Client: My target is the bacterial UPF0102 protein E6J80_06685, with this sequence: MRVGQGRRDLGQHGEREAEKFLCAQRYAIVARNYRSPFGEIDLIALDHLTIVFVEVRTHTGEAFGDPLESVTARKQRQIAKTALHYLSCHRLHGRAARFDVIGIRWEGEGAHLTHIKGAFDLPRSL

My starting design is a 65-residue minibinder: NWKGMTKKEKKKKRNWKRYIRAFMEYFRIADEIIEKYGLSEEEAQEVFVAKIKEFDKVEDEYLNQ

Folding the sequences together gives this model.
């Protein structure tokens, strides 16, 4: 196993862990790594009738930051534009929508997950 | 909980609120164009991209306050 790919592998591993967590919470996963001209969304899921756009943040070691604090304003804007692109392409713009952040911190052999629902304010549905 | 937030956190939330409101208006304009002209799915995506790019030209006014 190559050590030099640790960051990319941690990100992909984190996304799989976030997906497992959301499925255990009975979310339905409808897209992974959705790309648009404006950016990428890690996971798109359904929480009942609400479309949930999920940003996954992975950390190692003693990171004390709130997962939401690790999401830059630039990333928030990219997520919003990409979410709109998704809703438009799939004719879902009337659907209730929410932005979530899942922070994952690896500790020993396990993971500590923090799920922030509605991490970014929306005035209405997108 | 507004009263528990730092000054930095309050500013970030205020900036985001202004940004997303303005952004949503461009989304509504794009929807109107797509419906009015009966655009194909590919054409509709081009309209959305163009409208988002129009917003990008004024975006800085919502980021640096």
């Amino acid at each position: 196993m190559r050590v030099g790919q640790g960051r990319r592998d941690l990100g992909q591993h984190g996304e799989r862990e976030a997906e497992k967590f959301l499925c255990a919470q009975r979310y339905a996963i409808v897209a992974r790594n959705y790309r648009s001209p404006f950016g990428e969304i890690d996971l798109i899921a359904l929480d009942h009738l609400t479309i949930v756009f999920v940003e996954v943040r992975t950390h190692t070691g003693e990171a004390f930051g709130d997962p939401l604090e690790s999401v830059t304003a630039r990333k928030q804007r990219q997520i919003a534009k990409t979410a709109l692109h998704y809703l438009s392409c799939h004719r879902l713009h009337g659907r209730a929508a929410r932005f979530d952040v899942i922070g994952i911190r690896w500790e020993g052999e396990g993971a500590h997950l923090t799920h922030i629902k509605g991490a970014f304010d929306l005035p209405r549905s997108l | 909980n507004w009263k528990g937030m730092t000054k930095k956190e309050k500013k970030k939330k205020r900036n985001w609120k202004r940004y997303i409101r303005a952004f949503m208006e461009y989304f509504r304009i794009a929807d109107e164009i797509i419906e009015k002209y009966g655009l194909s799915e590919e054409e509709a995506q081009e309209v959305f991209v163009a409208k988002i790019k129009e917003f990008d030209k004024v975006e800085d006014e919502y980021l640096n306050q």

How does it sit on the target?

Consultant: All structures and binding outcomes here are computed predictions, not measurements. On the binder's first helix, Trp16 lies against target Gln76, Arg77, Phe120 and Asp121, while Tyr19, Phe23 and Phe27 follow a target helix from Arg77 to Leu84. On its second helix, Val49 and Ile52 meet target Phe38, and Asp56 and Glu59 form salt bridges with target Lys81.

Client: I only have budget for variants that improve binding. Does F23Y qualify?

Consultant: It doesn't; predicted binding falls sharply. Binder Phe23 rests on target Ala80, Lys81 and Leu84, and with tyrosine no reliable complex emerges. The added hydroxyl may be costly to bury against this largely nonpolar patch.

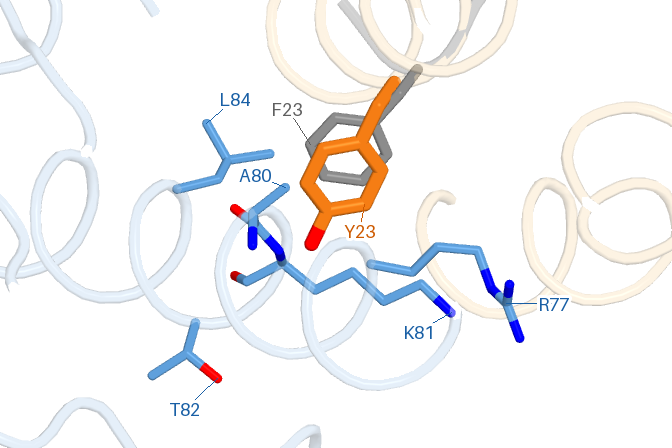
F23Y laid onto the earlier design's pose, with the old side chain gray, the new one orange, and target residues including Ala80, Lys81 and Leu84 blue. Each close-up shows one of several predicted models, with close polar atoms joined by dashes; the text goes by what most predictions agree on, which may be fewer bonds.

Client: Does R28P weaken binding?

Consultant: Yes, a large loss is predicted. Binder Arg28 has no consistent partner on the target, yet the variant's placement becomes uncertain. Proline lacks a backbone amide hydrogen and probably distorts the first helix.

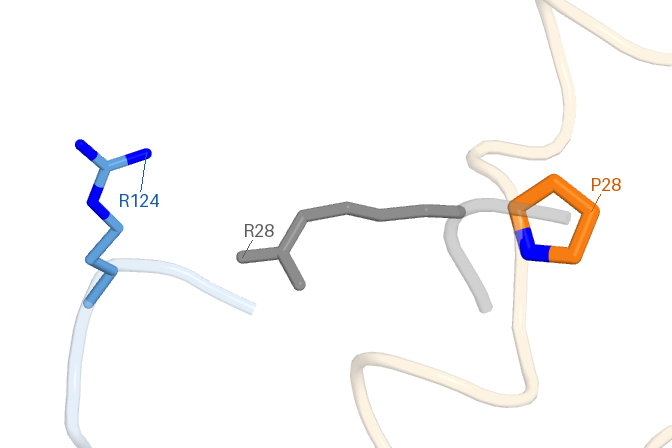
R28P laid onto the earlier design's pose, with target Arg124.

Client: What verdict would you give M24K?

Consultant: Unfavourable; modelled binding drops steeply. Binder Met24 touches Leu126 at the target's end, whereas the lysine variant finds no convincing fit. A charge seems poorly suited to this hydrophobic contact.

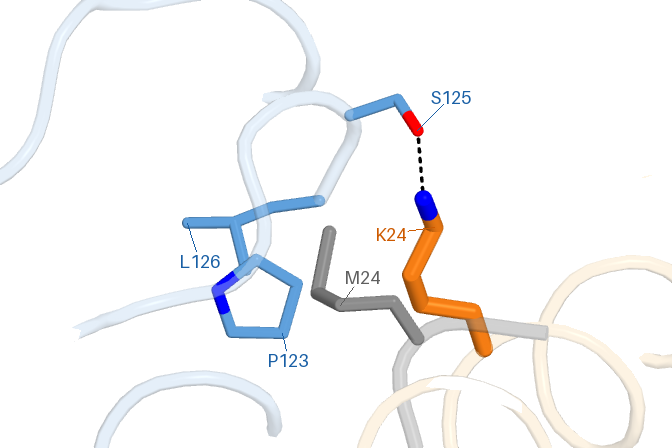
M24K with target Pro123, Ser125 and Leu126.

Client: Does K13E render the binder less effective?

Consultant: Yes, far less effective in the prediction. Binder Lys13 forms a salt bridge with target Asp121, and the variant cannot be placed with confidence. Glutamate would put like charges together, a plausible cause.

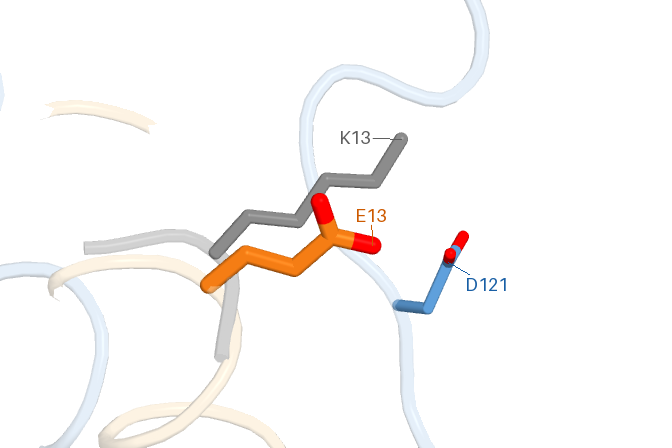
K13E with target Asp121.

Client: Does I20V qualify for my budget?

Consultant: It doesn't; expected binding goes down heavily. Binder Ile20 leans on Pro123 in a target loop, and valine leaves the docking unresolved. Being a carbon shorter, it may fail to fill that space.

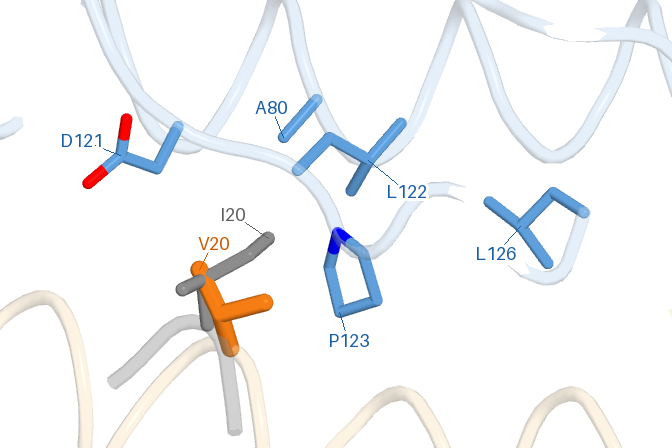
I20V with target Ala80, Asp121, Leu122, Pro123 and Leu126.

Client: Does Y19W weaken binding?

Consultant: No, it is predicted to strengthen it greatly. Binder Tyr19 meets only target Arg77, while tryptophan also covers Ala80 and Lys81. Its broader ring probably suits the surface formed by alanine and the hydrocarbon stems of arginine and lysine. Binder Asp31 also gains contact with target His93. The Y19W variant replaces the start as the working design.

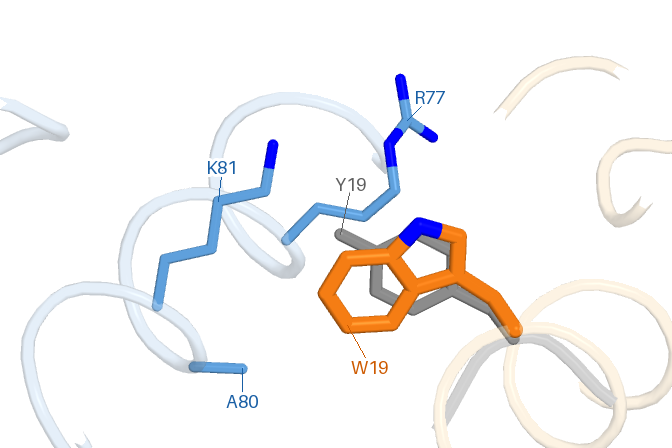
Y19W with target Arg77, Ala80 and Lys81.

Client: What is your verdict on K12T?

Consultant: Unfavourable; computed binding is much weaker. In the working design, binder Lys12 hydrogen-bonds to the backbone of target Val71 and touches Ala73. Threonine keeps neither contact, presumably for lack of reach. Binder Trp16 also loses target Ala80, although binder Phe48 picks up target Phe38.

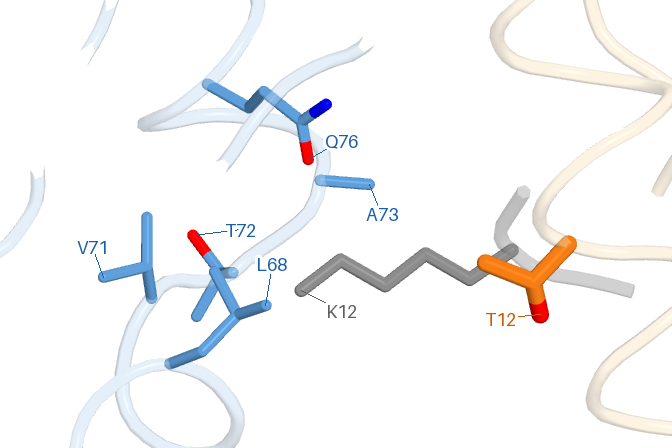
K12T with target Leu68, Val71, Thr72, Ala73 and Gln76.

Client: Does F48R make the binder less effective?

Consultant: No, the prediction makes it more effective. On the second helix, binder Phe48 simply rests against target Ser88. Arginine hydrogen-bonds to that serine's side chain and backbone and also touches Cys89. A flexible hydrogen-bond donor appears to suit this end of the target helix, despite the like charge of target Arg91 nearby.

Elsewhere, binder Met24 gains target Leu122 and Pro123, and binder Phe27 gains target His85. Binder Lys12, Lys17 and Leu39 lose interactions with target Val71, Asp121 and Arg91, respectively. The working design is now Y19W/F48R.

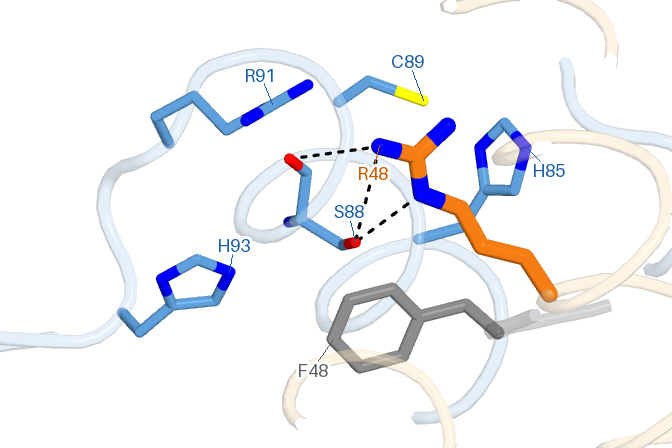
F48R with target His85, Ser88, Cys89, Arg91 and His93.

Client: Does I20M earn a place in the budget?

Consultant: It doesn't; predicted binding goes down. Methionine keeps binder Ile20's contact with target Pro123 and adds Ala80 and Leu84, while binder Lys17 regains target Asp121. These contacts don't explain the loss. Taken with the valine trial, it suggests that isoleucine's particular size and branching matter.

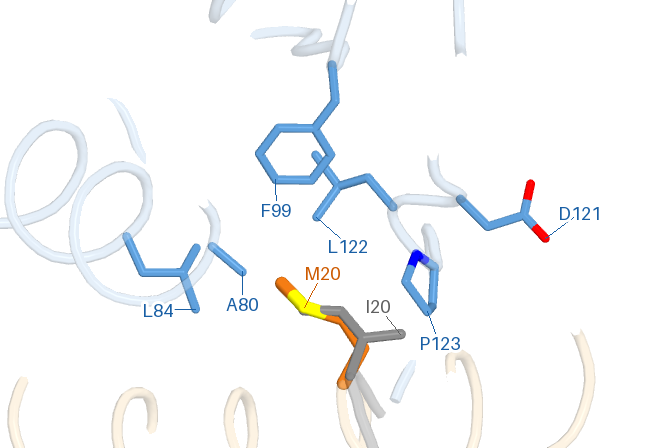
I20M with target residues including Ala80, Leu84, Phe99 and Pro123.

Client: Does F23Y weaken binding when made in the current working design?

Consultant: Yes, it does in the model. Either ring touches target Lys81 and Leu84, but the surroundings shift. Binder Met24 trades target Leu122 for Leu84, binder Arg48 loses its bond to the target's Ser88 backbone, and binder Val49 leaves target Phe38. Making room for the hydroxyl may unsettle both binder helices.

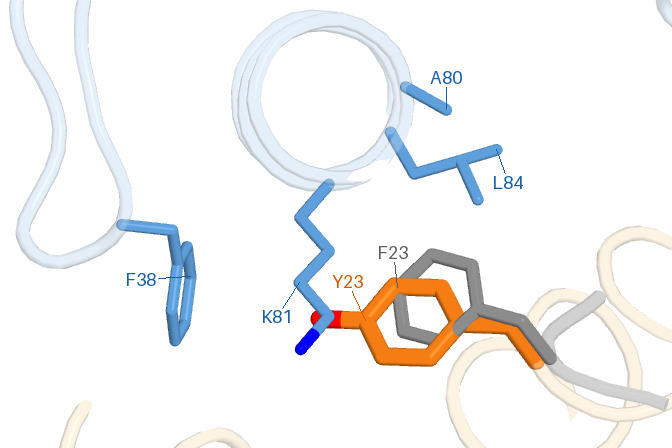
F23Y with target Phe38, Ala80, Lys81 and Leu84.

Client: How would you judge M24W?

Consultant: Unfavourable; expected binding falls a long way. Binder Met24 lies against target Leu122 and Pro123, whereas tryptophan meets Leu84 and His93. The salt bridge to target Arg91 passes from binder Glu41 to Glu35, and binder Arg48 loses its bond to the target backbone. Considering lysine too, this position seems to need a nonpolar side chain of moderate bulk.

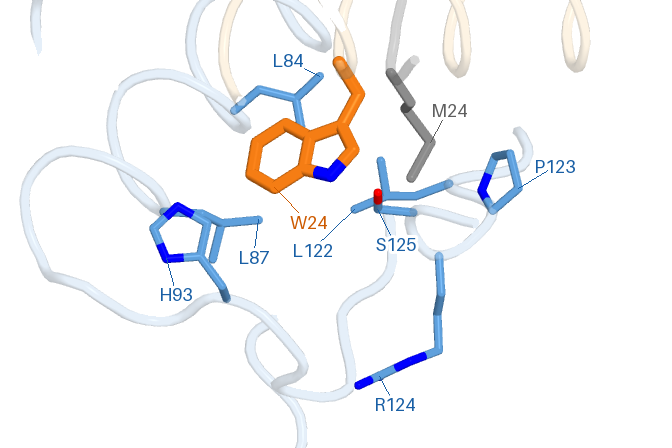
M24W with target residues including Leu84, His93, Leu122 and Pro123.

Client: Does R48Y leave the binder less effective?

Consultant: Yes, it is predicted to be much less effective. Tyrosine still touches target Ser88 and hydrogen-bonds to His93, but gives up arginine's bonds to Ser88. Binder Phe27 loses target His85 and Ser88, and binder Met24 loses target Leu122. New packing by binder Glu41, Gln45 and Ile52 apparently cannot compensate. Like phenylalanine, tyrosine may be too rigid to engage the serine well.

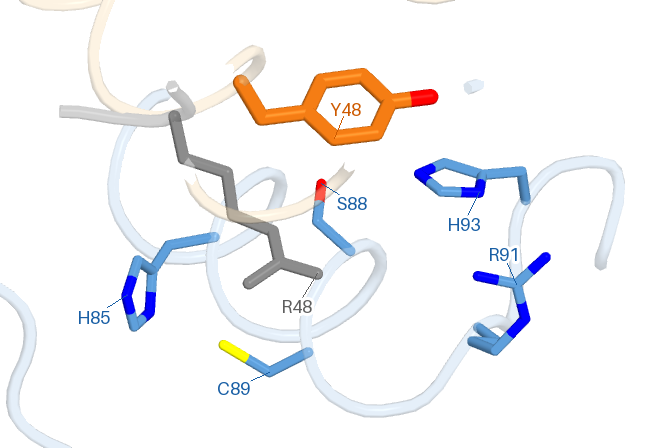
R48Y with target His85, Ser88, Cys89, Arg91 and His93.

Client: Under the same budget rule, does F23L qualify?

Consultant: It qualifies; predicted binding goes up. Leucine keeps binder Phe23's contacts with target Lys81 and Leu84 and adds Ala80. Binder Ile20, Met24 and Val49 gain target Phe99, Leu84 and Pro37, respectively. A smaller nonpolar side chain may let the surfaces settle together, which also fits the poor showing of the larger, more polar tyrosine.

In exchange, binder Met24 loses target Leu122, binder Glu41 its salt bridge to target Arg91, and binder Arg48 its bond to the target backbone. The working design becomes Y19W/F23L/F48R.

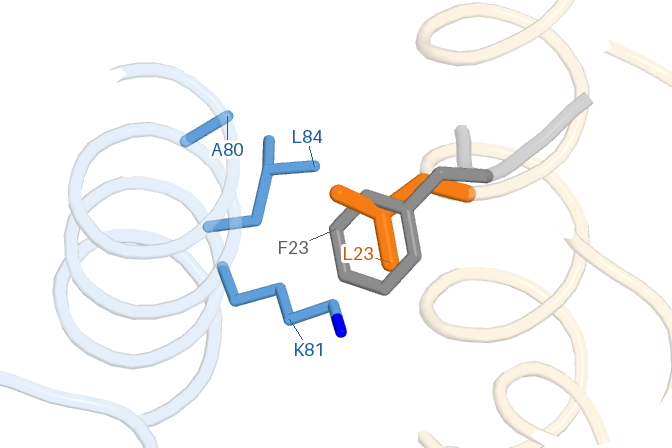
F23L with target Ala80, Lys81 and Leu84.

Client: Does R21K weaken binding?

Consultant: No, modelled binding looks unaffected. Binder Arg21 and its lysine replacement both touch target Pro123, so either long, positive side chain seems to serve. Binder Asp31 gains contact with target Ser88 without evident benefit, and the working design keeps arginine.

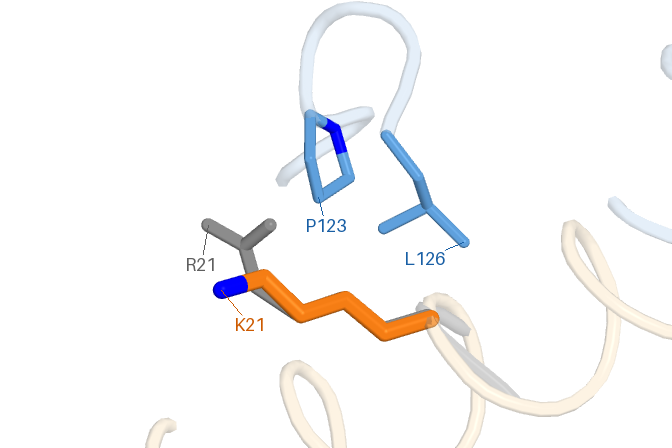
R21K with target Pro123 and Leu126.

Client: What verdict does K13L get?

Consultant: Neutral; computed binding is about flat. In this working design, binder Lys13 has no lasting target contact, and leucine makes none either. The earlier glutamate result may therefore reflect repulsion more than a need for lysine, though it came from a different background. Lysine stays.

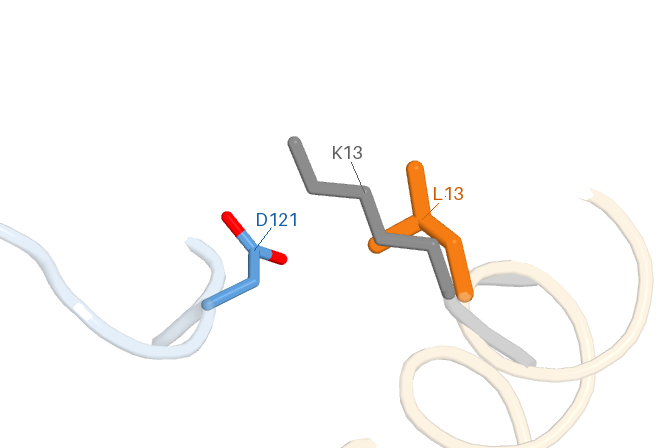
K13L with target Asp121.

Client: Does V49M render the binder less effective?

Consultant: No; it is predicted to be about equally effective. Binder Val49 touches target Pro37, and methionine extends to Phe38 as well. The cost of ordering a flexible side chain may cancel the extra packing. The edit is not carried forward.

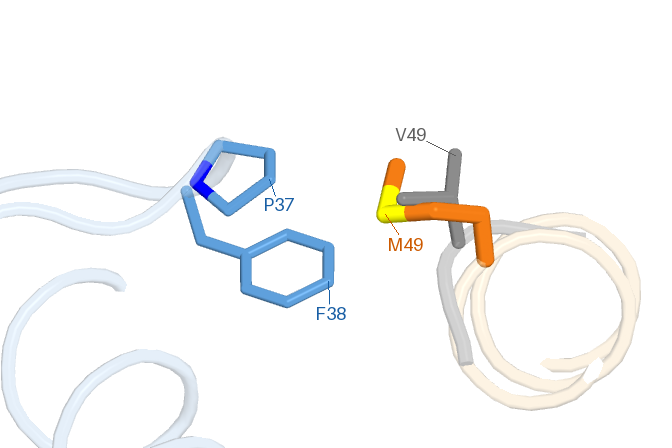
V49M with target Pro37 and Phe38.

Client: Would I52M qualify for my budget?

Consultant: It wouldn't; expected binding is essentially flat. Binder Ile52 sits against target Phe38. Methionine keeps that contact and reaches target Lys81, while binder Asp31 gains target Ser88. Either hydrophobic residue seems to cover the ring adequately, so isoleucine stays.

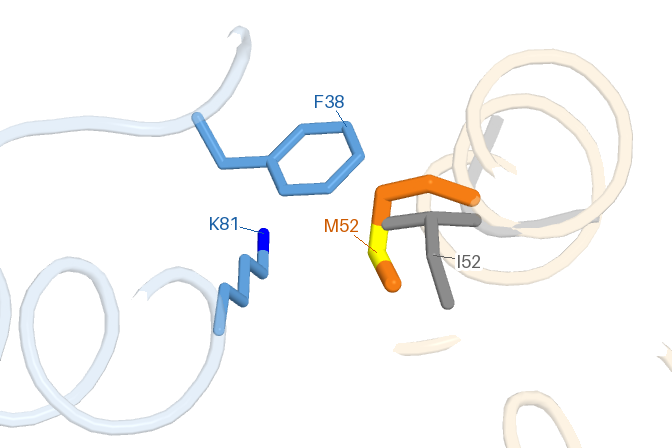
I52M with target Phe38 and Lys81.

Client: Does F27W weaken binding?

Consultant: Yes, it is predicted to. Binder Phe27 lies across target Leu84, His85 and Ser88. Tryptophan retains these and adds Phe38, so the contacts alone don't account for the decline. The larger ring may crowd the interface.

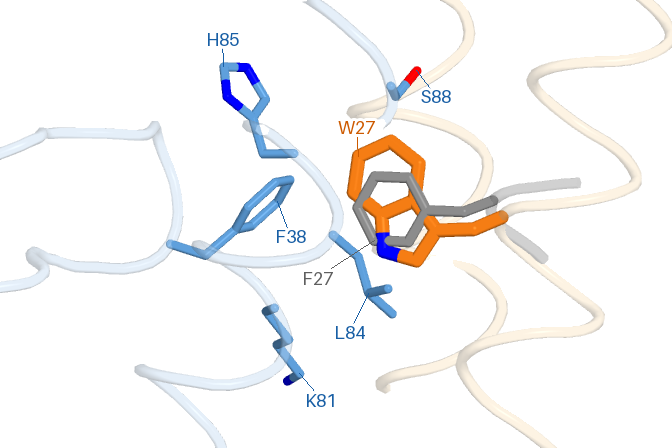
F27W with target Phe38, Lys81, Leu84, His85 and Ser88.

Client: Which design ranks best overall?

Consultant: Y19W/F23L/F48R, which has a confidently modelled interface and far better predicted binding than the start. Its sequence is: NWKGMTKKEKKKKRNWKRWIRALMEYFRIADEIIEKYGLSEEEAQEVRVAKIKEFDKVEDEYLNQ

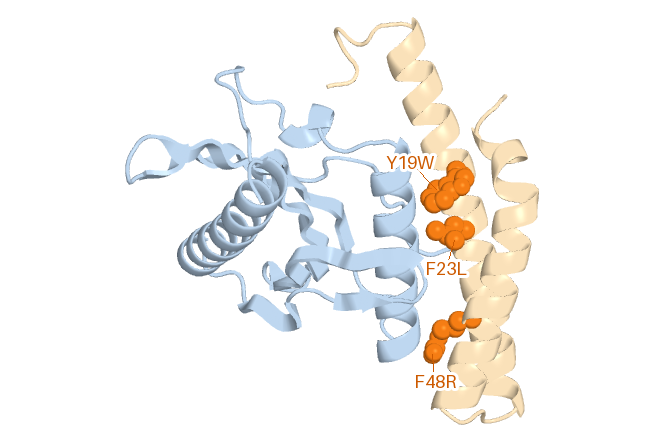
The whole final complex, with the target pale blue, the binder pale orange and the Y19W/F23L/F48R side chains as orange spheres.

Client: So what does this target want from a binder?

Consultant: The predictions favour a closely sized hydrophobic face along the target helix from Gln76 to Cys89. Binder Trp16 and Trp19 supply broad rings near target Arg77 and Ala80, with Trp16 also hydrogen-bonding to the target's Asp121 backbone. Around target Leu84, the binder does best with compact Leu23 and with Phe27. Binder Ile20 and Met24 provide medium-sized nonpolar packing against the target loop at Pro123.

Around that face, the favoured design has binder Arg48 and Asp31 hydrogen-bonding to target Ser88, and acidic Asp56 and Glu59 pairing with target Lys81. Binder positions 49 and 52 cover target Pro37 and Phe38, where methionine is tolerated but brings no clear gain.

On the binder, the predictions argue against proline at 28, an acid at 13, threonine at 12, and valine or methionine at 20. They also disfavour tyrosine at 23, lysine at 24, tryptophan at 24 or 27, and phenylalanine or tyrosine at 48. Extra contacts alone are a poor guide, because the side chain's shape and polarity also have to suit the site.